Interviewer: The target is an Scr1 family TA system antitoxin-like transcriptional regulator from Streptomyces.

Target sequence: MYEDLISLEAEADTVSSWQLGVIPGLLQTGEYAREIIRATAMSEAVEARVDALVEVRLARQVVLTREEPLALWAIISEQALRSTSEVEGMMYEQLGRLLAMGKRPNVNVQVLPADAMLHVGQMGSFSVLGFGPHVDLDVVHAEGLTSALYVEEPDKVAAHREAWQRLTSAALPVGSSADLITEIRKNT

Starting minibinder: RSRREEVEKYLEFLRKFLEVREEIEDGDDPEDVEAAIEKLEEMGKEDFPDYAEVVDDLIDSLKRRRRQ

Predicted starting complex, target first:
């Protein structure tokens, strides 16, 4: 399961990631990853492995900084950016990570603002992984509470690509998104 | 081809990192954690210099375990 995502990310050219409630794993700090994994753990087995899961999540991020880097386009709900934790400074550092990573030529970050009209992304988070110029090789990944889904059926993948297009249009432009992240960060 | 080489390098990085982690059994012995940090620093500099940002993040995570 987790090995499937690691292999797919390693080979993918592009990832288009829509995140309703959390910051994309490829853009997370260690502290943020820890708190999200602890908050969403549904078993004692996961709770016992938080450190290991954080470290694997951090190690995955090499795909963004290697010589032929993955192209990441993330759309993040404003709600996810305003999350809180008892860990001092966690969101401040996490939002700083988003701003820094968004400056890389292979990383684009957009924010879907809190006052957006109803949109297709309200049905849940998903990512589209692209493999070369042919969209028929695309794979959709969606993380559920207890399991991950991988969708390869062409009609379903095409529906997710359409949803992605609608989300990019509803989100703030990259520049305005960076401004909003900066503003949220000042009050964190 | 270049992609395949990058995938193989990434998987080797993960394998080597997991080996370093296995030296920190249960119970975070400070000497074991410090040794793992030293090995990760050497691995990052010698074998994976282009992974430096991620290696630094992993080192930071290990340092948290050293403190409890």
């Amino acid at each position: 399961m987790y090995e499937d995502l690691i292999s797919l990310e390693a080979e993918a050219d592009t990832v288009s990631s829509w995140q309703l409630g959390v910051i994309p794993g490829l853009l997370q700090t260690g502290e943020y990853a820890r708190e999200i994994i602890r908050a969403t753990a549904m078993s004692e087995a996961v709770e016992a492995r938080v450190d290991a899961l954080v470290e694997v999540r951090l190690a995955r991020q090499v795909v963004l900084t290697r010589e032929e880097p993955l192209a990441l386009w993330a759309i993040i709900s404003e709600q996810a950016l305003r999350s809180t934790s008892e860990v001092e400074g966690m969101m401040y550092e996490q939002l700083g990570r988003l701003l820094a990573m968004g400056k890389r030529p292979n990383v684009n970050v957009q924010v879907l603002p809190a006052d957006a009209m109803l949109h297709v992304g309200q049905m849940g988070s998903f990512s589209v992984l692209g493999f070369g110029p042919h969209v028929d090789l695309d794979v959709v990944h969606a993380e559920g509470l207890t399991s991950a889904l991988y969708v390869e059926e062409p009609d379903k993948v095409a529906a997710h690509r359409e949803a992605w297009q609608r989300l990019t249009s509803a989100a703030l432009p990259v520049g305005s998104s960076a401004d909003l992240i900066t503003e949220i960060r000042k009050n964190t | 081809r270049s992609r395949r080489e990058e995938v193989e390098k990434y998987l080797e990085f993960l394998r080597k990192f997991l080996e370093v982690r296995e030296e920190i059994e249960d119970g975070d012995d400070p000497e074991d954690v410090e040794a793992a940090i030293e090995k990760l620093e050497e691995m990052g500099k010698e074998d994976f210099p282009d992974y430096a940002e991620v290696v630094d993040d992993l080192i930071d995570s290990l340092k948290r375990r050293r403190r409890q």

Designer: Every structure and every shift in binding here comes from a computer model's assessment of predicted interfaces, not from measurement.

Interviewer: The first design changes the binder with Y51N, D57M and S61A. What do the original residues touch?

Designer: Y51 rests against the target's V62, D57 forms a salt bridge with its R97, and S61 hydrogen-bonds to its E55. The design scores far below the parent, here the starting sequence, and the model cannot place it reliably. Giving up a ring, a charge and a hydroxyl together may remove too much, though none can be blamed individually.

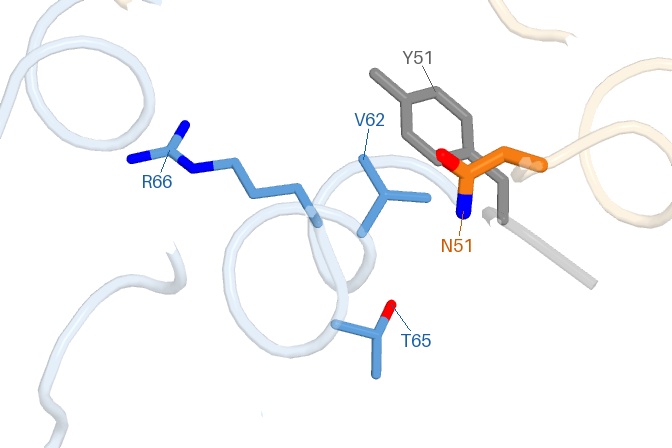
Y51N beside target V62, T65 and R66, with the old side chain gray, the new one orange and target residues blue. These views use one predicted model apiece and draw its polar contacts as dashes; some don't hold up in repeat predictions, and the text doesn't count them.

Interviewer: What about E6K, R21L and D50E?

Designer: In the parent, E6 pairs with target R66 and hydrogen-bonds to the E68 backbone, while it and binder D50 sit near the like-charged target E67. R21 touches target A52 and pairs with E55. Predicted affinity is essentially unchanged, so the parent stays. K6 forms salt bridges with E67 and E68, L21 touches E55 without a charge to offer, and E50 makes no lasting contact. Gains and losses may cancel.

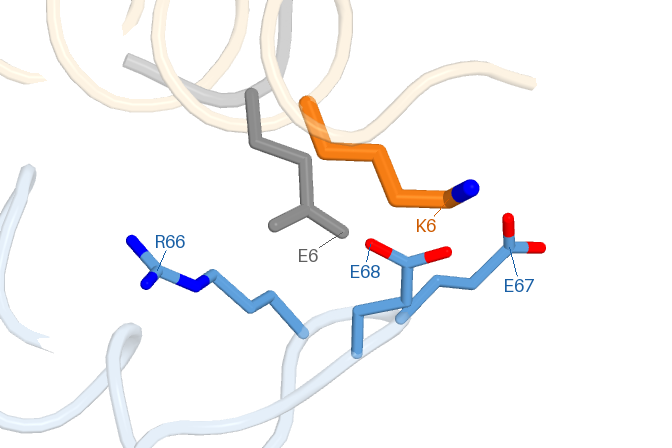
E6K with target R66, E67 and E68.

Interviewer: And L58M alone?

Designer: The binder's L58, in helix 3, lies against the target's E55 and L58. Methionine makes a poorer predicted binder and is dropped. Its placement is uncertain, but the branched leucine may fit this surface better than a longer, more flexible chain.

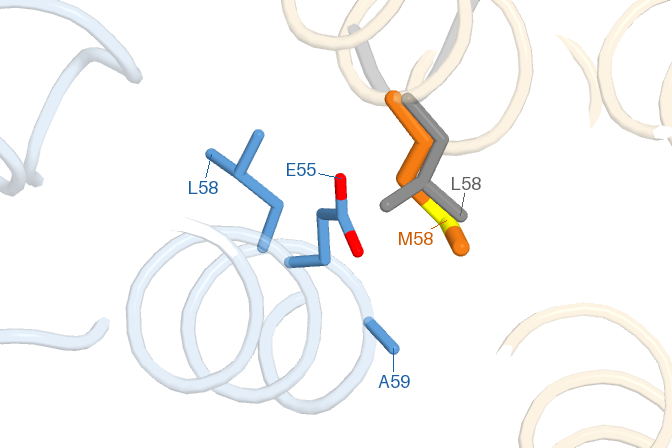
Binder L58M with target E55, L58 and A59.

Interviewer: How do R3H, Y10R and R64K fare?

Designer: R3 contacts target E11 and pairs with D13, Y10 nestles among target I6, A10, R60 and V62, and R64 pairs with target E31 near R34. Predicted affinity is much lower, and no dependable binding arrangement emerges. Putting a charge into the largely nonpolar surroundings of position 10 is a plausible cost, as is weakening the charge at 3. The parent stands.

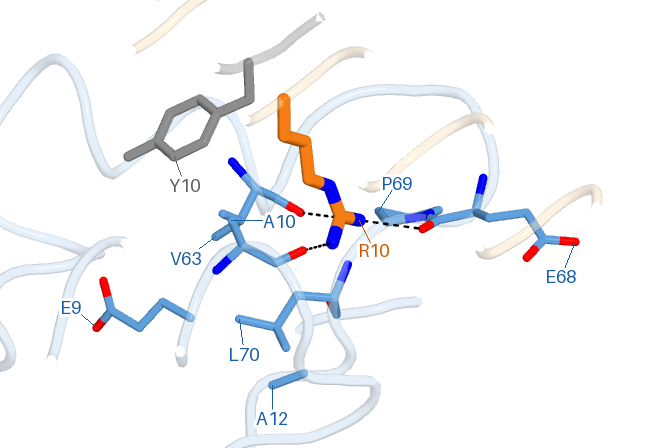
Y10R with target residues including E9, A10, A12 and V63.

Interviewer: Next come E6Y, D50W and E53I.

Designer: E6 has its links to target R66 and E68, D50 is near target E67, and E53 only grazes target T65 and R104. This design falls far below the parent in score and is discarded. The model is unsure where it binds, so I can only suggest that bulky, uncharged groups suit this charged region badly.

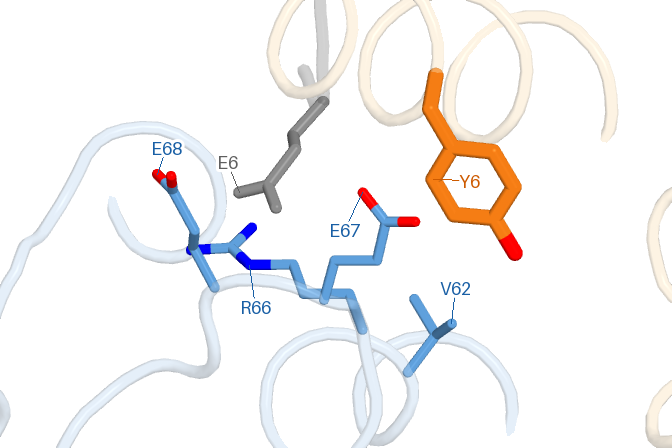
E6Y with target V62, R66, E67 and E68.

Interviewer: What happens with Y10F?

Designer: Y10, in helix 1, touches target I6, A10, R60 and V62. With phenylalanine the design scores above the parent and replaces it. F10 keeps those neighbors and adds target A59. Only a hydroxyl is removed, which suggests that this patch prefers a nonpolar side chain: a covered hydroxyl gives up water and needs another partner to compensate.

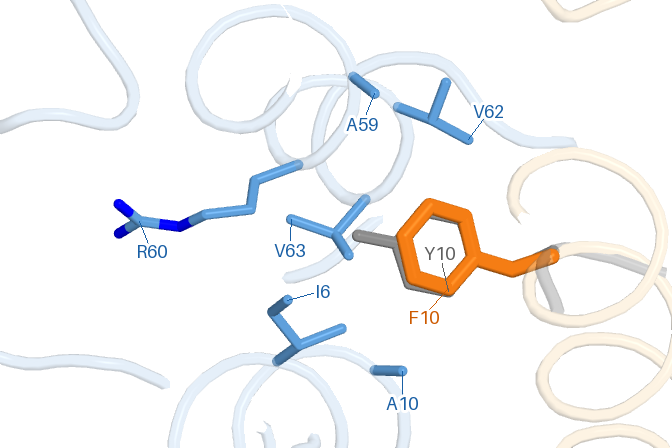
Y10F with target I6, A10, A59, R60, V62 and V63.

Interviewer: And S61Y on that parent?

Designer: S61, in helix 3, offers just its hydrogen bond to target E55. The tyrosine design is a better predicted binder and is carried forward. Y61 spreads across target G30, R34, D51, V54, E55 and L58, and hydrogen-bonds to R34 and D51. It seems to fill space that serine leaves empty while reaching polar partners. Binder R64 also gains a salt bridge with target E93.

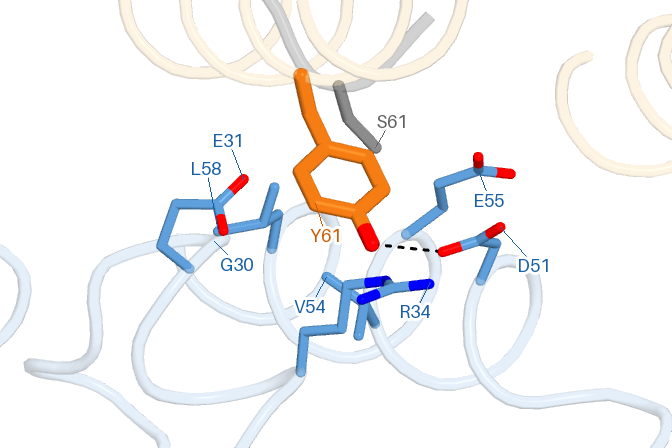
S61Y with target G30, E31, R34, D51, V54, E55 and L58.

Interviewer: Now R1W, L11I and Y61W?

Designer: Binder R1 and L11 have no persistent contact with the target, while Y61 occupies the site just described. Predicted affinity is far lower, with no trustworthy model of the complex, so Y61 stays. Tryptophan may be too wide, and it lacks the hydroxyl, but the accompanying changes could contribute.

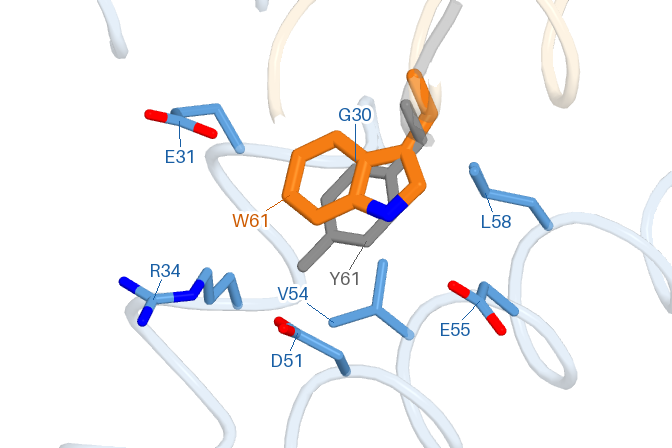
Y61W with target residues including G30, R34, D51 and E55.

Interviewer: What do E6R, E38R and D56E do?

Designer: E6 pairs with target R66 and contacts E68, while binder E38 and D56 make no regular contact. The design scores about level with the parent and is not kept. R6 hydrogen-bonds to the backbone of target A10 and E11 and pairs with D13, but it also lies against the positive R66, which may offset the gain. The other new residues remain unengaged.

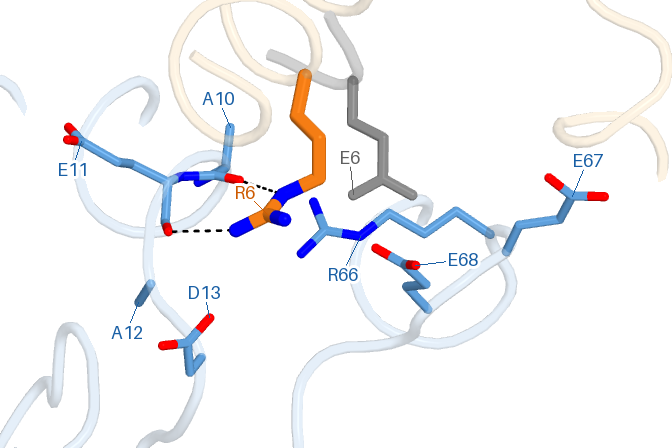
E6R with target A10, E11, A12, D13, R66, E67 and E68.

Interviewer: How about V20I, E25R and D60V?

Designer: None of these binder residues touches the target consistently. Predicted affinity is higher, and this becomes the parent. The replacements make no consistent contact either, so contacts don't explain the result. Losing acidic groups might reduce long-range repulsion from the target's acidic surface, but that is conjecture.

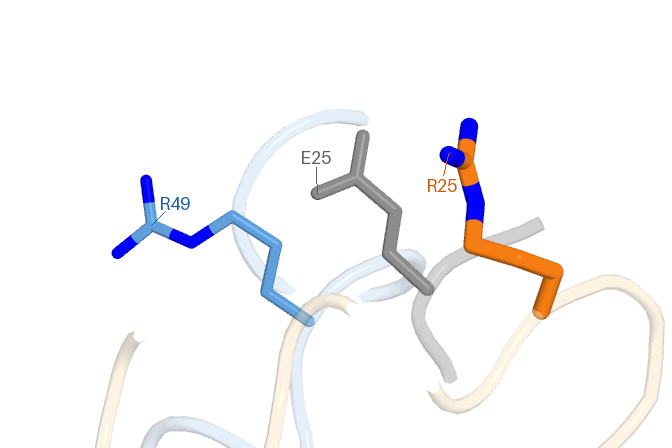
E25R with target R49.

Interviewer: And V54M by itself?

Designer: Binder V54, in helix 3, sits against target A59, Q61 and V62. The change gives a much poorer predicted binder and is dropped. M54 keeps A59 and V62 but loses Q61, while binder F10 loses target R60 and binder R64 stops resting on target E31. The longer side chain probably disturbs a snug fit, with effects on both contacting helices.

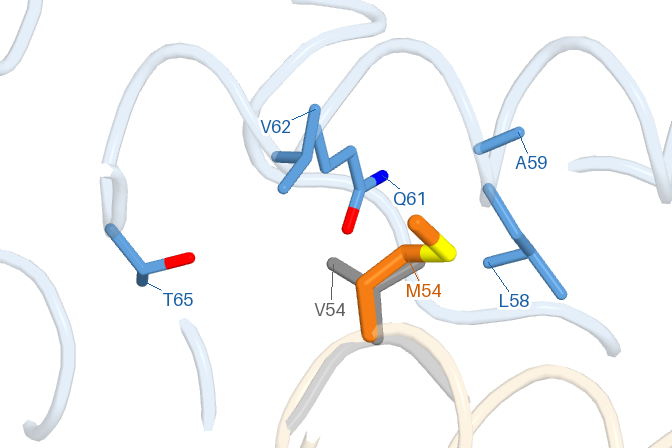
V54M with target L58, A59, Q61, V62 and T65.

Interviewer: What comes of R3K, V7A and Y61D?

Designer: R3 hydrogen-bonds to the backbone of target E11 and A12 and pairs with D13. V7 touches target A10 and E11, and Y61 covers its broad site. The design scores far below the parent, which stays. K3 loses the D13 salt bridge, while A7 keeps valine's neighbors. D61 pairs with target R34 but gives up most of the ring's contacts and brings a negative charge near target E55. That looks the likeliest cost, although it isn't isolated.

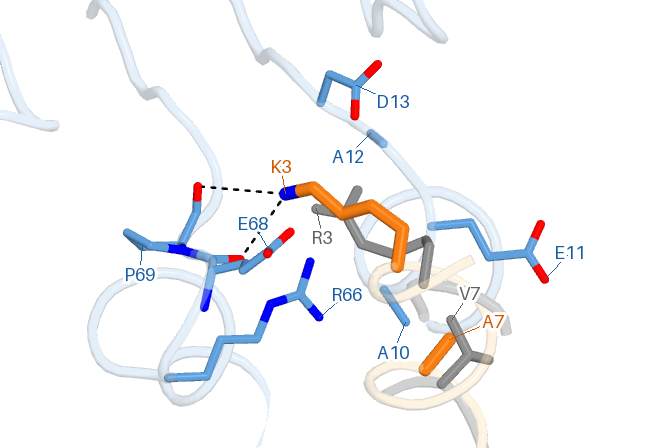
R3K and V7A with target residues including A10, E11, A12, D13 and E68.

Interviewer: What about F10V?

Designer: F10 contacts target I6, A59, R60 and V62 in this parent. Predicted affinity hardly moves, and F10 is retained. V10 touches target A10 and V62, while binder F13 picks up A59 and V62, perhaps making up for the smaller residue. Nonpolar character therefore seems to matter more here than a ring.

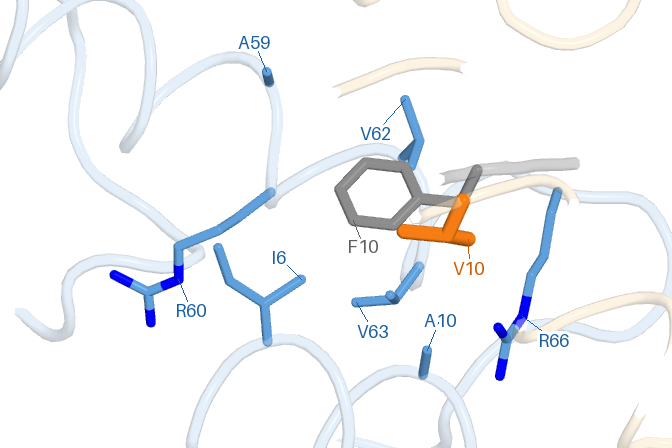
F10V with target I6, A10, A59, R60, V62, V63 and R66.

Interviewer: Then there are R3K, E6R and F17Y together.

Designer: R3 engages target E11, A12 and D13 close to the like-charged R66. E6 contacts target R66 and E68, and F17 leans on target E55. The design is a better predicted binder and becomes the parent. K3 pairs with D13 and is clear of R66. R6 bonds to the backbone of target A10 and E11 and pairs with D13 and E68, though it lies against R66. Y17 adds a hydrogen bond to E55. Since K3 and R6 each appeared in designs that brought no gain, the benefit may come from their pairing, from Y17, or from both.

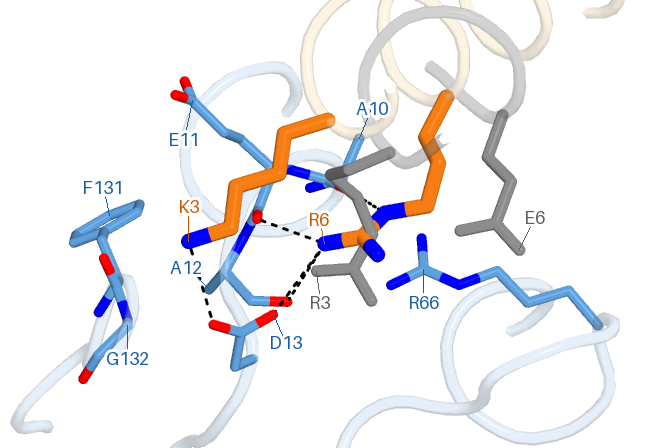
R3K and E6R with target A10, E11, A12, D13, R66, F131 and G132.

Interviewer: And D57Y, Y61F and L62F?

Designer: D57 pairs with target R97, Y61 fills its site and hydrogen-bonds to target D51, and L62 just brushes target E55. Predicted affinity is much lower, and the binder's position becomes uncertain, so the parent stays. Removing the charge at 57 and the hydroxyl at 61 may cost useful polar links, and the added rings may crowd the interface.

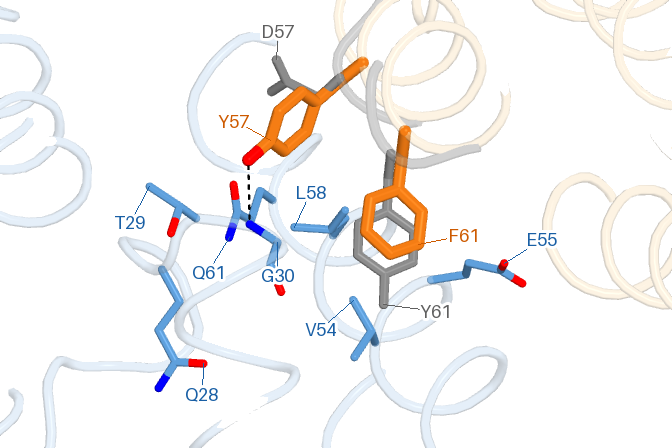
Y61F and D57Y with target Q28, T29, G30, V54, E55, L58 and Q61.

Interviewer: Which design is best overall?

Designer: The one carrying R3K, E6R, Y10F, F17Y, V20I, E25R, D60V and S61Y. It scores far above the start, and its predicted interface is confident.

Final sequence: RSKRERVEKFLEFLRKYLEIREEIRDGDDPEDVEAAIEKLEEMGKEDFPDYAEVVDDLIVYLKRRRRQ

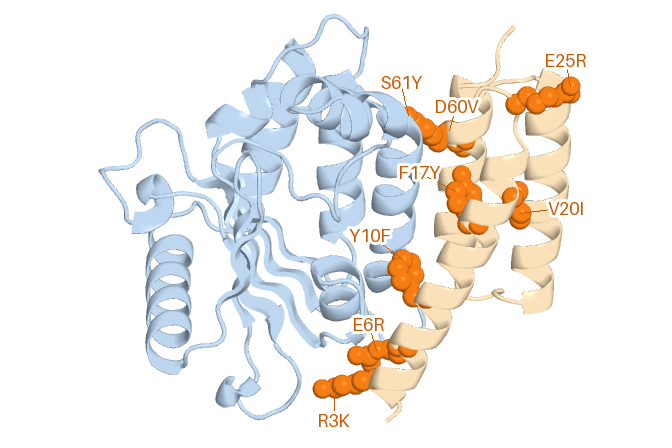
The whole final complex, with the target pale blue, the binder pale orange and side chains that differ from the start as orange spheres.

Interviewer: What does this target want from a binder?

Designer: The predictions favor a close-fitting nonpolar center, supplied by helices 1 and 3, against the target helix bearing E55, L58, A59 and V62. Single changes give the clearest evidence: phenylalanine or valine at binder position 10, valine at 54, leucine at 58, and tyrosine at 61, reaching toward target D51.

Around that center, the best design has positive residues at 3 and 6 facing target D13, Y17 and R21 meeting target E55, and D57 paired with target R97. These preferences are less certain because they were changed only in groups.

The predictions argue against methionine at 54 or 58. More tentatively, avoid a charge at 10, losing the aspartate at 57, or replacing Y61, since tryptophan, aspartate and phenylalanine there each appear in much poorer predicted binders.